# Shaping a minibinder for an archaeal kinase

A phenylalanine near the end of the target's chain is the lone aromatic residue in a site that mixes hydrophobic and acidic side chains. The target is a putative adenylate kinase from Archaea, and an 88-residue minibinder faces it with helix 3, helix 4 and the loop between them.

Target sequence: MKVALTGTPGTGKSTIAELVDAGFKVVHVNDLIKDGYNLGRDEERSCLIADLPKLSRYVKALKGDVILEGHTAHLLPVDTIIVLRASPTALRERLAKRGWSEAKLKENIEAEALDVILVEAMETNKKVYEIDTTYMTPMQARDAVLEAIRGTDRYRPGSVDFSEEAFL

Starting binder: MSEKQIKFVDLLIDVGVELMEKQGESKSKIERFKYAMKKESKKMSDSSPEDFIVEATLLLKIVGVDPNDLGFKKARLEAMYEVFPDLR

Predicted structure:
Amino acid sequence: MKVALTGTPGTGKSTIAELVDAGFKVVHVNDLIKDGYNLGRDEERSCLIADLPKLSRYVKALKGDVILEGHTAHLLPVDTIIVLRASPTALRERLAKRGWSEAKLKENIEAEALDVILVEAMETNKKVYEIDTTYMTPMQARDAVLEAIRGTDRYRPGSVDFSEEAFL
Amino acid sequence: MSEKQIKFVDLLIDVGVELMEKQGESKSKIERFKYAMKKESKKMSDSSPEDFIVEATLLLKIVGVDPNDLGFKKARLEAMYEVFPDLR
């Protein structure tokens, strides 16, 4: 079973992925991008351009139960997508230590308020869960992710509205 | 209002009308919705593109569109990329 654990930076993807420990191997997609799964650097944005075709071939070749963690993981050939959400207020607090420009911080906060990753996930037509981590401990979020992996009628998409907080 | 702001509001109105028609709302209620959207959006003309998108979304919630409707979330994002392509 291949699971994408995705969300805006600051939603806890990496921490929660490592806590799941249910026989799933964790793959950090950004590490693959840094290790050569890229099309070079975007000089204007100071970032590596993800090689999605190469990443997809890598993911298709994986055996066993795998969690793919990253804000683009839902674009890879997975069986289930789990979208982690966090309020704009919580994201600003969690991201304060990353040294980002105010413009980059605002851009990510607004993307979360506008449901960008959720919409991208829904457009894949795969099974999608939406988990609001704003008021969860890491262990509570881990338990919610485990429930989604095992299959549940909870965490249906469309339960989170942060548009009122985008002005913060 | 800028030409882009007018276009974005018109696209959101189209989404709201489609949802109201699917829900069986009366023609008179749909026309009141269109009027309220156009009237209230004029008050937001000085916002940045990002702030205008968020404010127009909040206006839709005030006039009764469900902010958690997945079709609405998708259509808003598509309208944003169509009208403000630099935000992609």

All structures and outcomes here are computed, and none has been tested in the laboratory. Each mutant makes one swap in the baseline, the best design so far, and is compared with it.

## 1. L70D

What happens when the binder's Leu70, in helix 4, becomes aspartate?

Prediction: L70D greatly destabilizes the complex and is dropped. Leu70 rests against the target's Met122 and Pro157, whereas the mutant cannot be placed reliably. A charge probably fits poorly on this nonpolar patch.

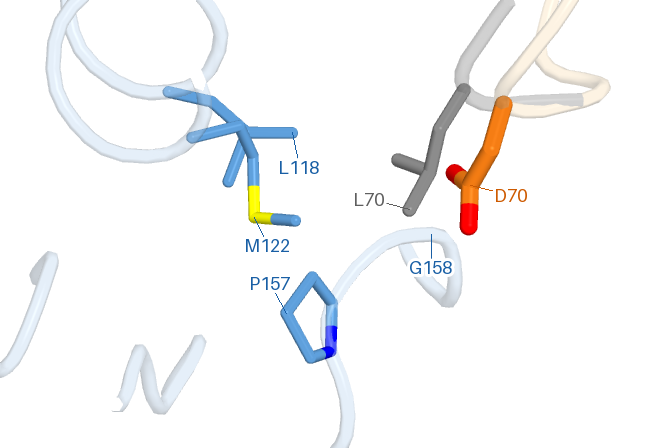
L70D laid onto the baseline's pose, with the old side chain gray, the new one orange, and target Leu118, Met122, Pro157 and Gly158 blue. The close-ups each come from a single predicted structure, whose polar contacts are dashed; a bond that most other predictions lack is treated as absent in the text.

## 2. V54A

How does trimming the binder's Val54, in helix 3, to alanine affect the complex?

Prediction: V54A is expected to be a weaker binder, so valine stays. Val54 touches the target's Phe167, and with alanine the binding geometry becomes uncertain. A single methyl group may be too short to reach the ring.

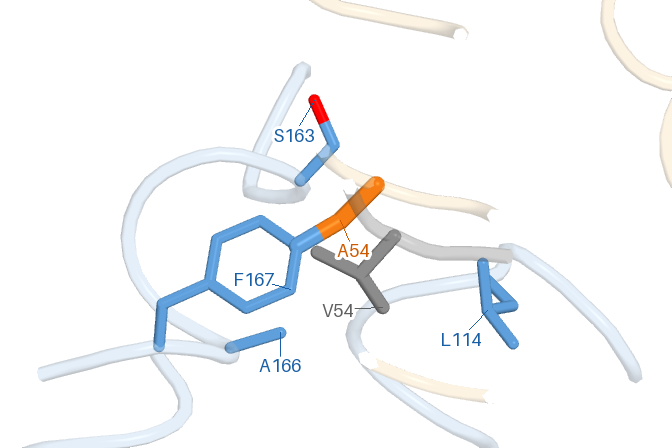
V54A beside target Leu114, Ser163, Ala166 and Phe167.

## 3. D51Q

What if neutral glutamine replaces Asp51 in the binder's helix 3?

Prediction: D51Q leaves stability about the same and is not kept. Asp51 only grazes the target's Phe167, while the longer glutamine lies against it. That closer contact brings no evident benefit.

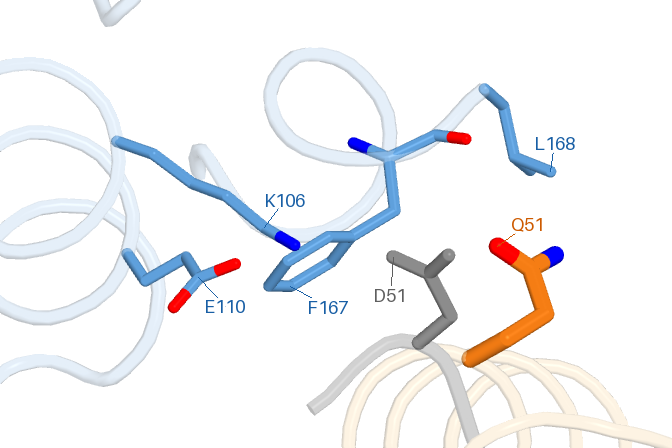
D51Q with target Lys106, Glu110, Phe167 and Leu168.

## 4. K73E

What follows from reversing the charge of the binder's Lys73, in helix 4, with glutamate?

Prediction: A far weaker binder is expected from K73E, and lysine remains. Lys73 forms a salt bridge with the target's Asp115, hydrogen-bonds to the backbone of Val160 and touches Leu118. The mutant has no dependable pose. Although the target's positive Arg85 is nearby, glutamate would likely repel Asp115 and cannot donate that hydrogen bond.

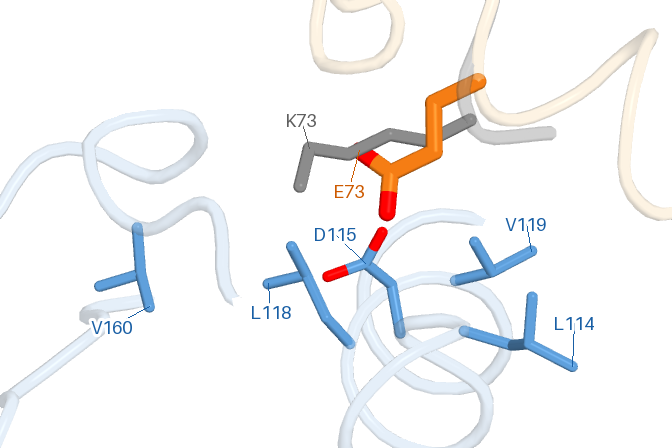
K73E laid onto the baseline's pose, near target Asp115, Leu118 and Val160.

## 5. I53Y

How does a bulky tyrosine fare in place of Ile53 in the binder's helix 3?

Prediction: I53Y is expected to bind about as well as the baseline, which stands. Ile53 scarcely reaches the target's Leu114, while tyrosine packs there and hydrogen-bonds to Asp115. Losses elsewhere may cancel the gain: binder Arg76 gives up its salt bridge to target Asp115, and binder Leu58 and Pro67 leave target Glu164 and Asp161, respectively.

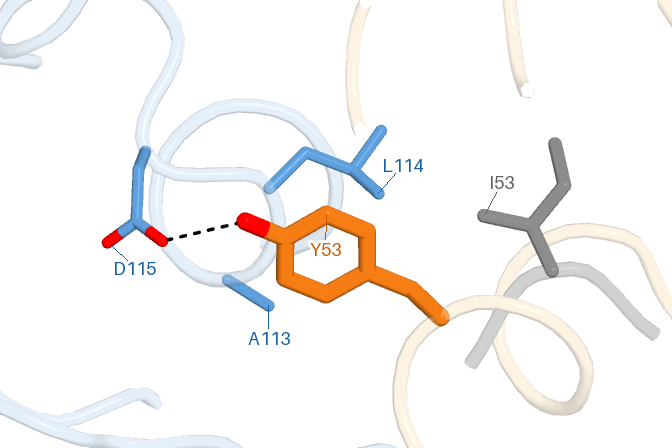
I53Y next to target Ala113, Leu114 and Asp115.

## 6. N68D

Does it matter if Asn68, in the binder's loop, becomes the similarly shaped aspartate?

Prediction: N68D sharply destabilizes the complex and is set aside. Asn68 sits against the target's Gly158, but no trustworthy placement emerges for the mutant. The new negative charge may be unwelcome near the target's Asp161.

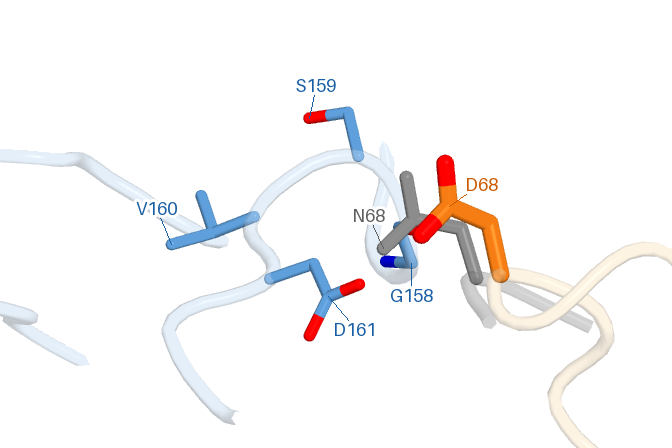
N68D alongside target Gly158, Ser159, Val160 and Asp161.

## 7. V54L

What does lengthening the binder's Val54 to leucine do?

Prediction: V54L stabilizes the complex and becomes the baseline. Leucine keeps valine's contact with the target's Phe167 and extends to Ala113 and Leu114. Binder Arg76 also gains a hydrogen bond to the backbone of target Leu114. Together with the alanine mutant, this suggests that the hydrophobic patch rewards reach.

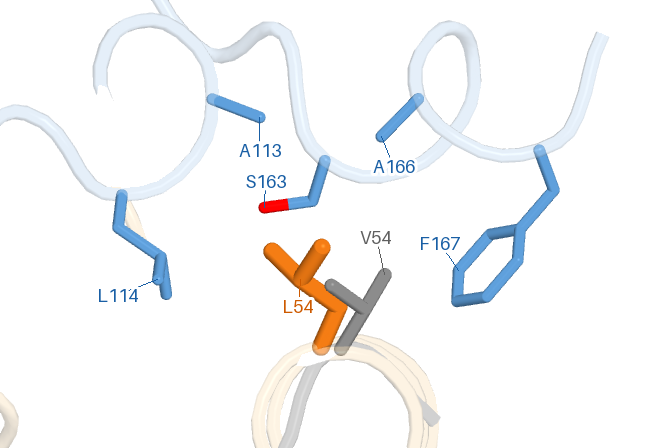
V54L among target Ala113, Leu114, Ser163, Ala166 and Phe167.

## 8. P67V

What if valine takes the place of Pro67 in the binder's loop?

Prediction: P67V is expected to be a much stronger binder and is carried forward. Both residues touch the target's Asp161, so the local contact does not explain the gain. Elsewhere, binder Glu50 and Ile53 now meet target Leu114, binder Leu54 trades target Ala113 for Ala166, and binder Arg76 loses its hold on Leu114. Removing proline's rigid ring may let helix 3 settle differently.

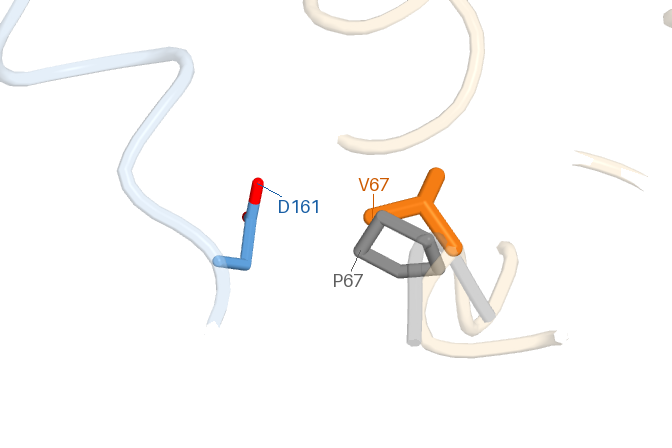
P67V beside target Asp161.

## 9. L54I

How does isoleucine compare with its isomer, leucine, at binder position 54?

Prediction: L54I destabilizes the complex, so leucine stays. Isoleucine retains the target's Leu114, Ser163, Ala166 and Phe167 as partners and adds Glu110 and Ala113. However, binder Thr57 loses target Ser163, and binder Leu77 loses target Leu114. The contacts give no clear explanation, though branching next to the backbone may suit the helix less well.

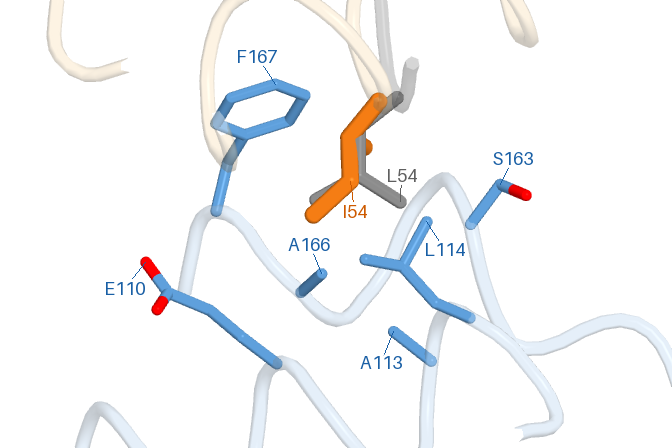
L54I with target Glu110, Ala113, Leu114, Ser163, Ala166 and Phe167.

## 10. I53T

What comes of swapping the binder's Ile53 for the smaller, more polar threonine?

Prediction: A stronger binder is expected, and I53T joins the baseline. Either side chain touches the target's Leu114, but binder Arg76 and Met80 now pack there too, while binder Leu54 shifts from target Ala166 to Ala113. Threonine may leave its neighbors room that tyrosine, tried on an earlier baseline, does not.

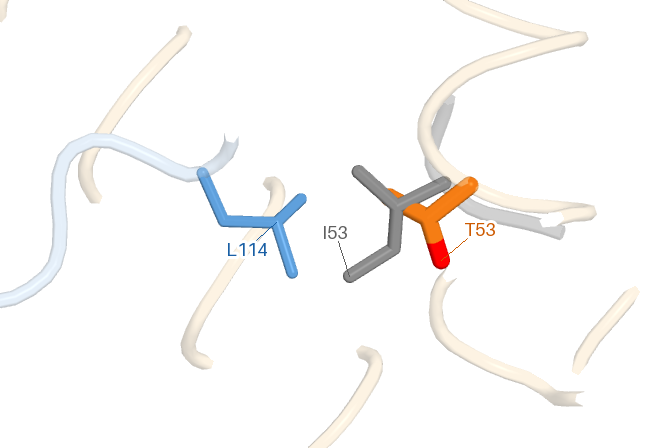
I53T next to target Leu114.

## 11. E50L

What happens if leucine replaces Glu50 in the binder's helix 3?

Prediction: The complex is destabilized, and E50L is discarded. Glu50 touches the target's Leu114 and the like-charged Glu110. Leucine removes that possible repulsion but keeps only the Glu110 contact. Binder Met80 also leaves target Leu114, and binder Val67 leaves target Asp161, so lost packing may outweigh the relief.

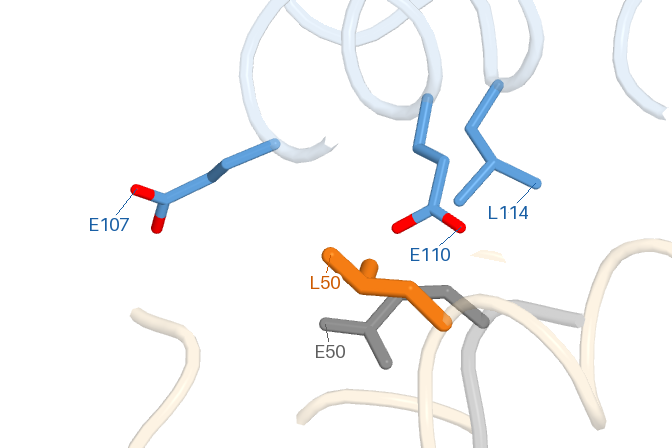
E50L near target Glu107, Glu110 and Leu114.

## 12. E55M

How does the complex respond when the binder's Glu55, in helix 3, becomes methionine?

Prediction: E55M is expected to be a much weaker binder, so glutamate remains. Glu55 just brushes the target's Phe167, and methionine finds no lasting partner. Binder Glu50 moves from target Leu114 to Lys106 and Phe167, while binder Leu54 loses target Ala113. Helix 3 may shift, since the direct contact alone cannot explain so large a loss.

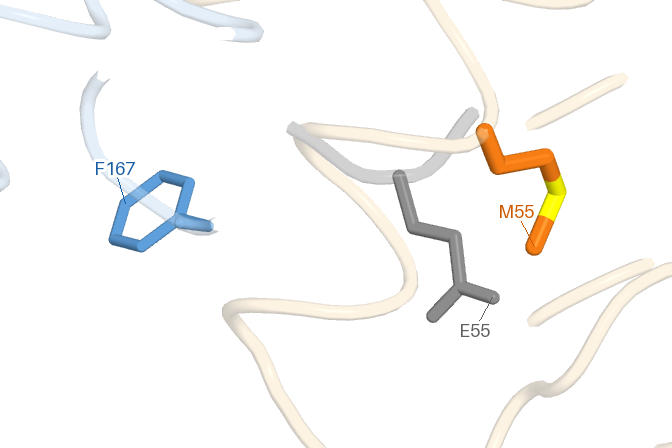
E55M with target Phe167.

## 13. D51E

What if the binder's Asp51 keeps its charge but lengthens to glutamate?

Prediction: Stability is essentially unchanged by D51E, and the baseline holds. Both acids form a salt bridge with the target's Lys106 and lie near its Glu110. Glutamate adds packing against Lys106, but the balance of attraction and repulsion is probably similar.

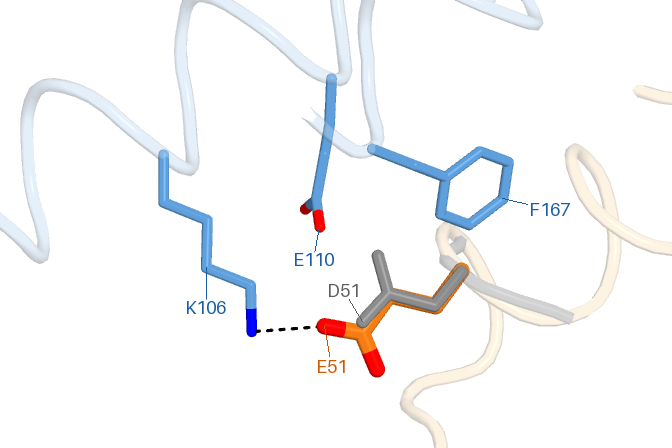
D51E beside target Lys106, Glu110 and Phe167.

## 14. N68S

How does a small, neutral serine serve in place of the binder's Asn68?

Prediction: N68S destabilizes the complex and is not adopted. Asparagine packs against the target's Gly158, which serine hardly reaches, and binder Val67 loses target Asp161. With the aspartate mutant, this suggests that both length and neutrality matter here.

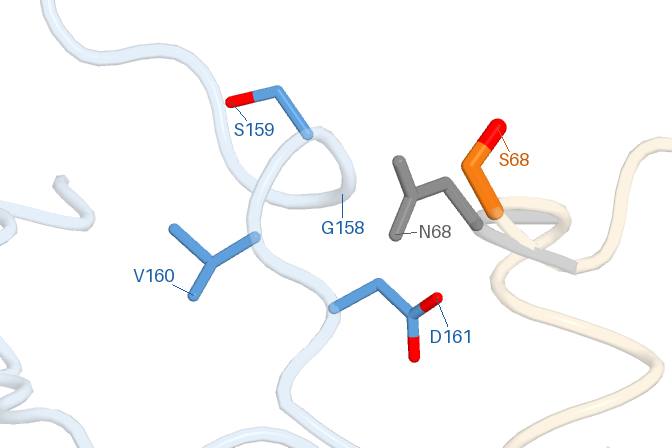
N68S alongside target Gly158, Ser159, Val160 and Asp161.

## 15. K74P

What is the effect of proline replacing Lys74 in the binder's helix 4?

Prediction: K74P severely destabilizes the complex, so lysine is retained. Lys74 lies against the target's Val119 and forms a salt bridge with Glu123, while the mutant's placement is unresolved. Proline removes the charge and, lacking a backbone amide hydrogen, probably disturbs the helix.

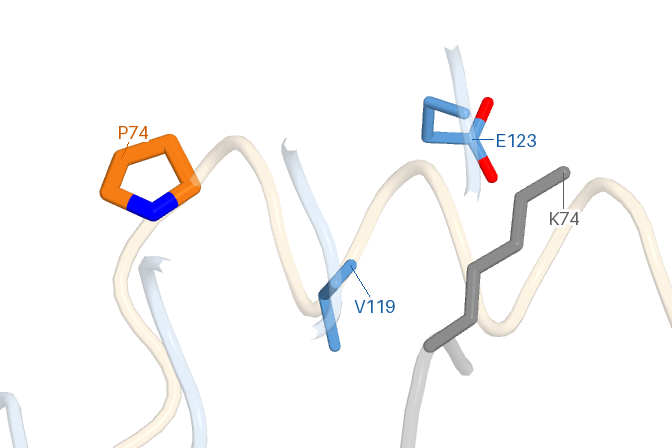
K74P laid onto the baseline's pose, near target Val119 and Glu123.

## What this target wants from a binder

The best design combines I53T, V54L and P67V and is expected to be a far stronger binder than the start.

Final binder: MSEKQIKFVDLLIDVGVELMEKQGESKSKIERFKYAMKKESKKMSDSSPEDFTLEATLLLKIVGVDVNDLGFKKARLEAMYEVFPDLR

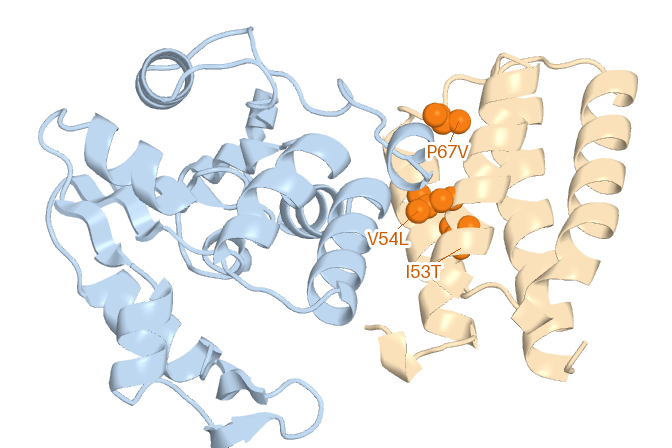
The whole final complex, with the target pale blue, the binder pale orange and the side chains that differ from the start as orange spheres.

In the binder's helix 3, the predictions favor leucine at 54, spanning the target's Leu114 and Phe167, beside a compact threonine at 53. They prefer glutamate at 50 and 55 to the hydrophobic replacements tried, while position 51 tolerates aspartate, glutamate or glutamine.

In the loop, they favor valine at 67 and the neutral amide of Asn68. Helix 4 does best keeping hydrophobic Leu70 against the target's Pro157, with positive Lys73 and Lys74 paired to the target's Asp115 and Glu123.

The predictions argue against acids at binder positions 68, 70 and 73, shorter side chains at 54 and 68, and proline at 74. They also caution against judging a swap by added contacts alone, since isoleucine at 54 touches more of the target than leucine yet is expected to bind more weakly.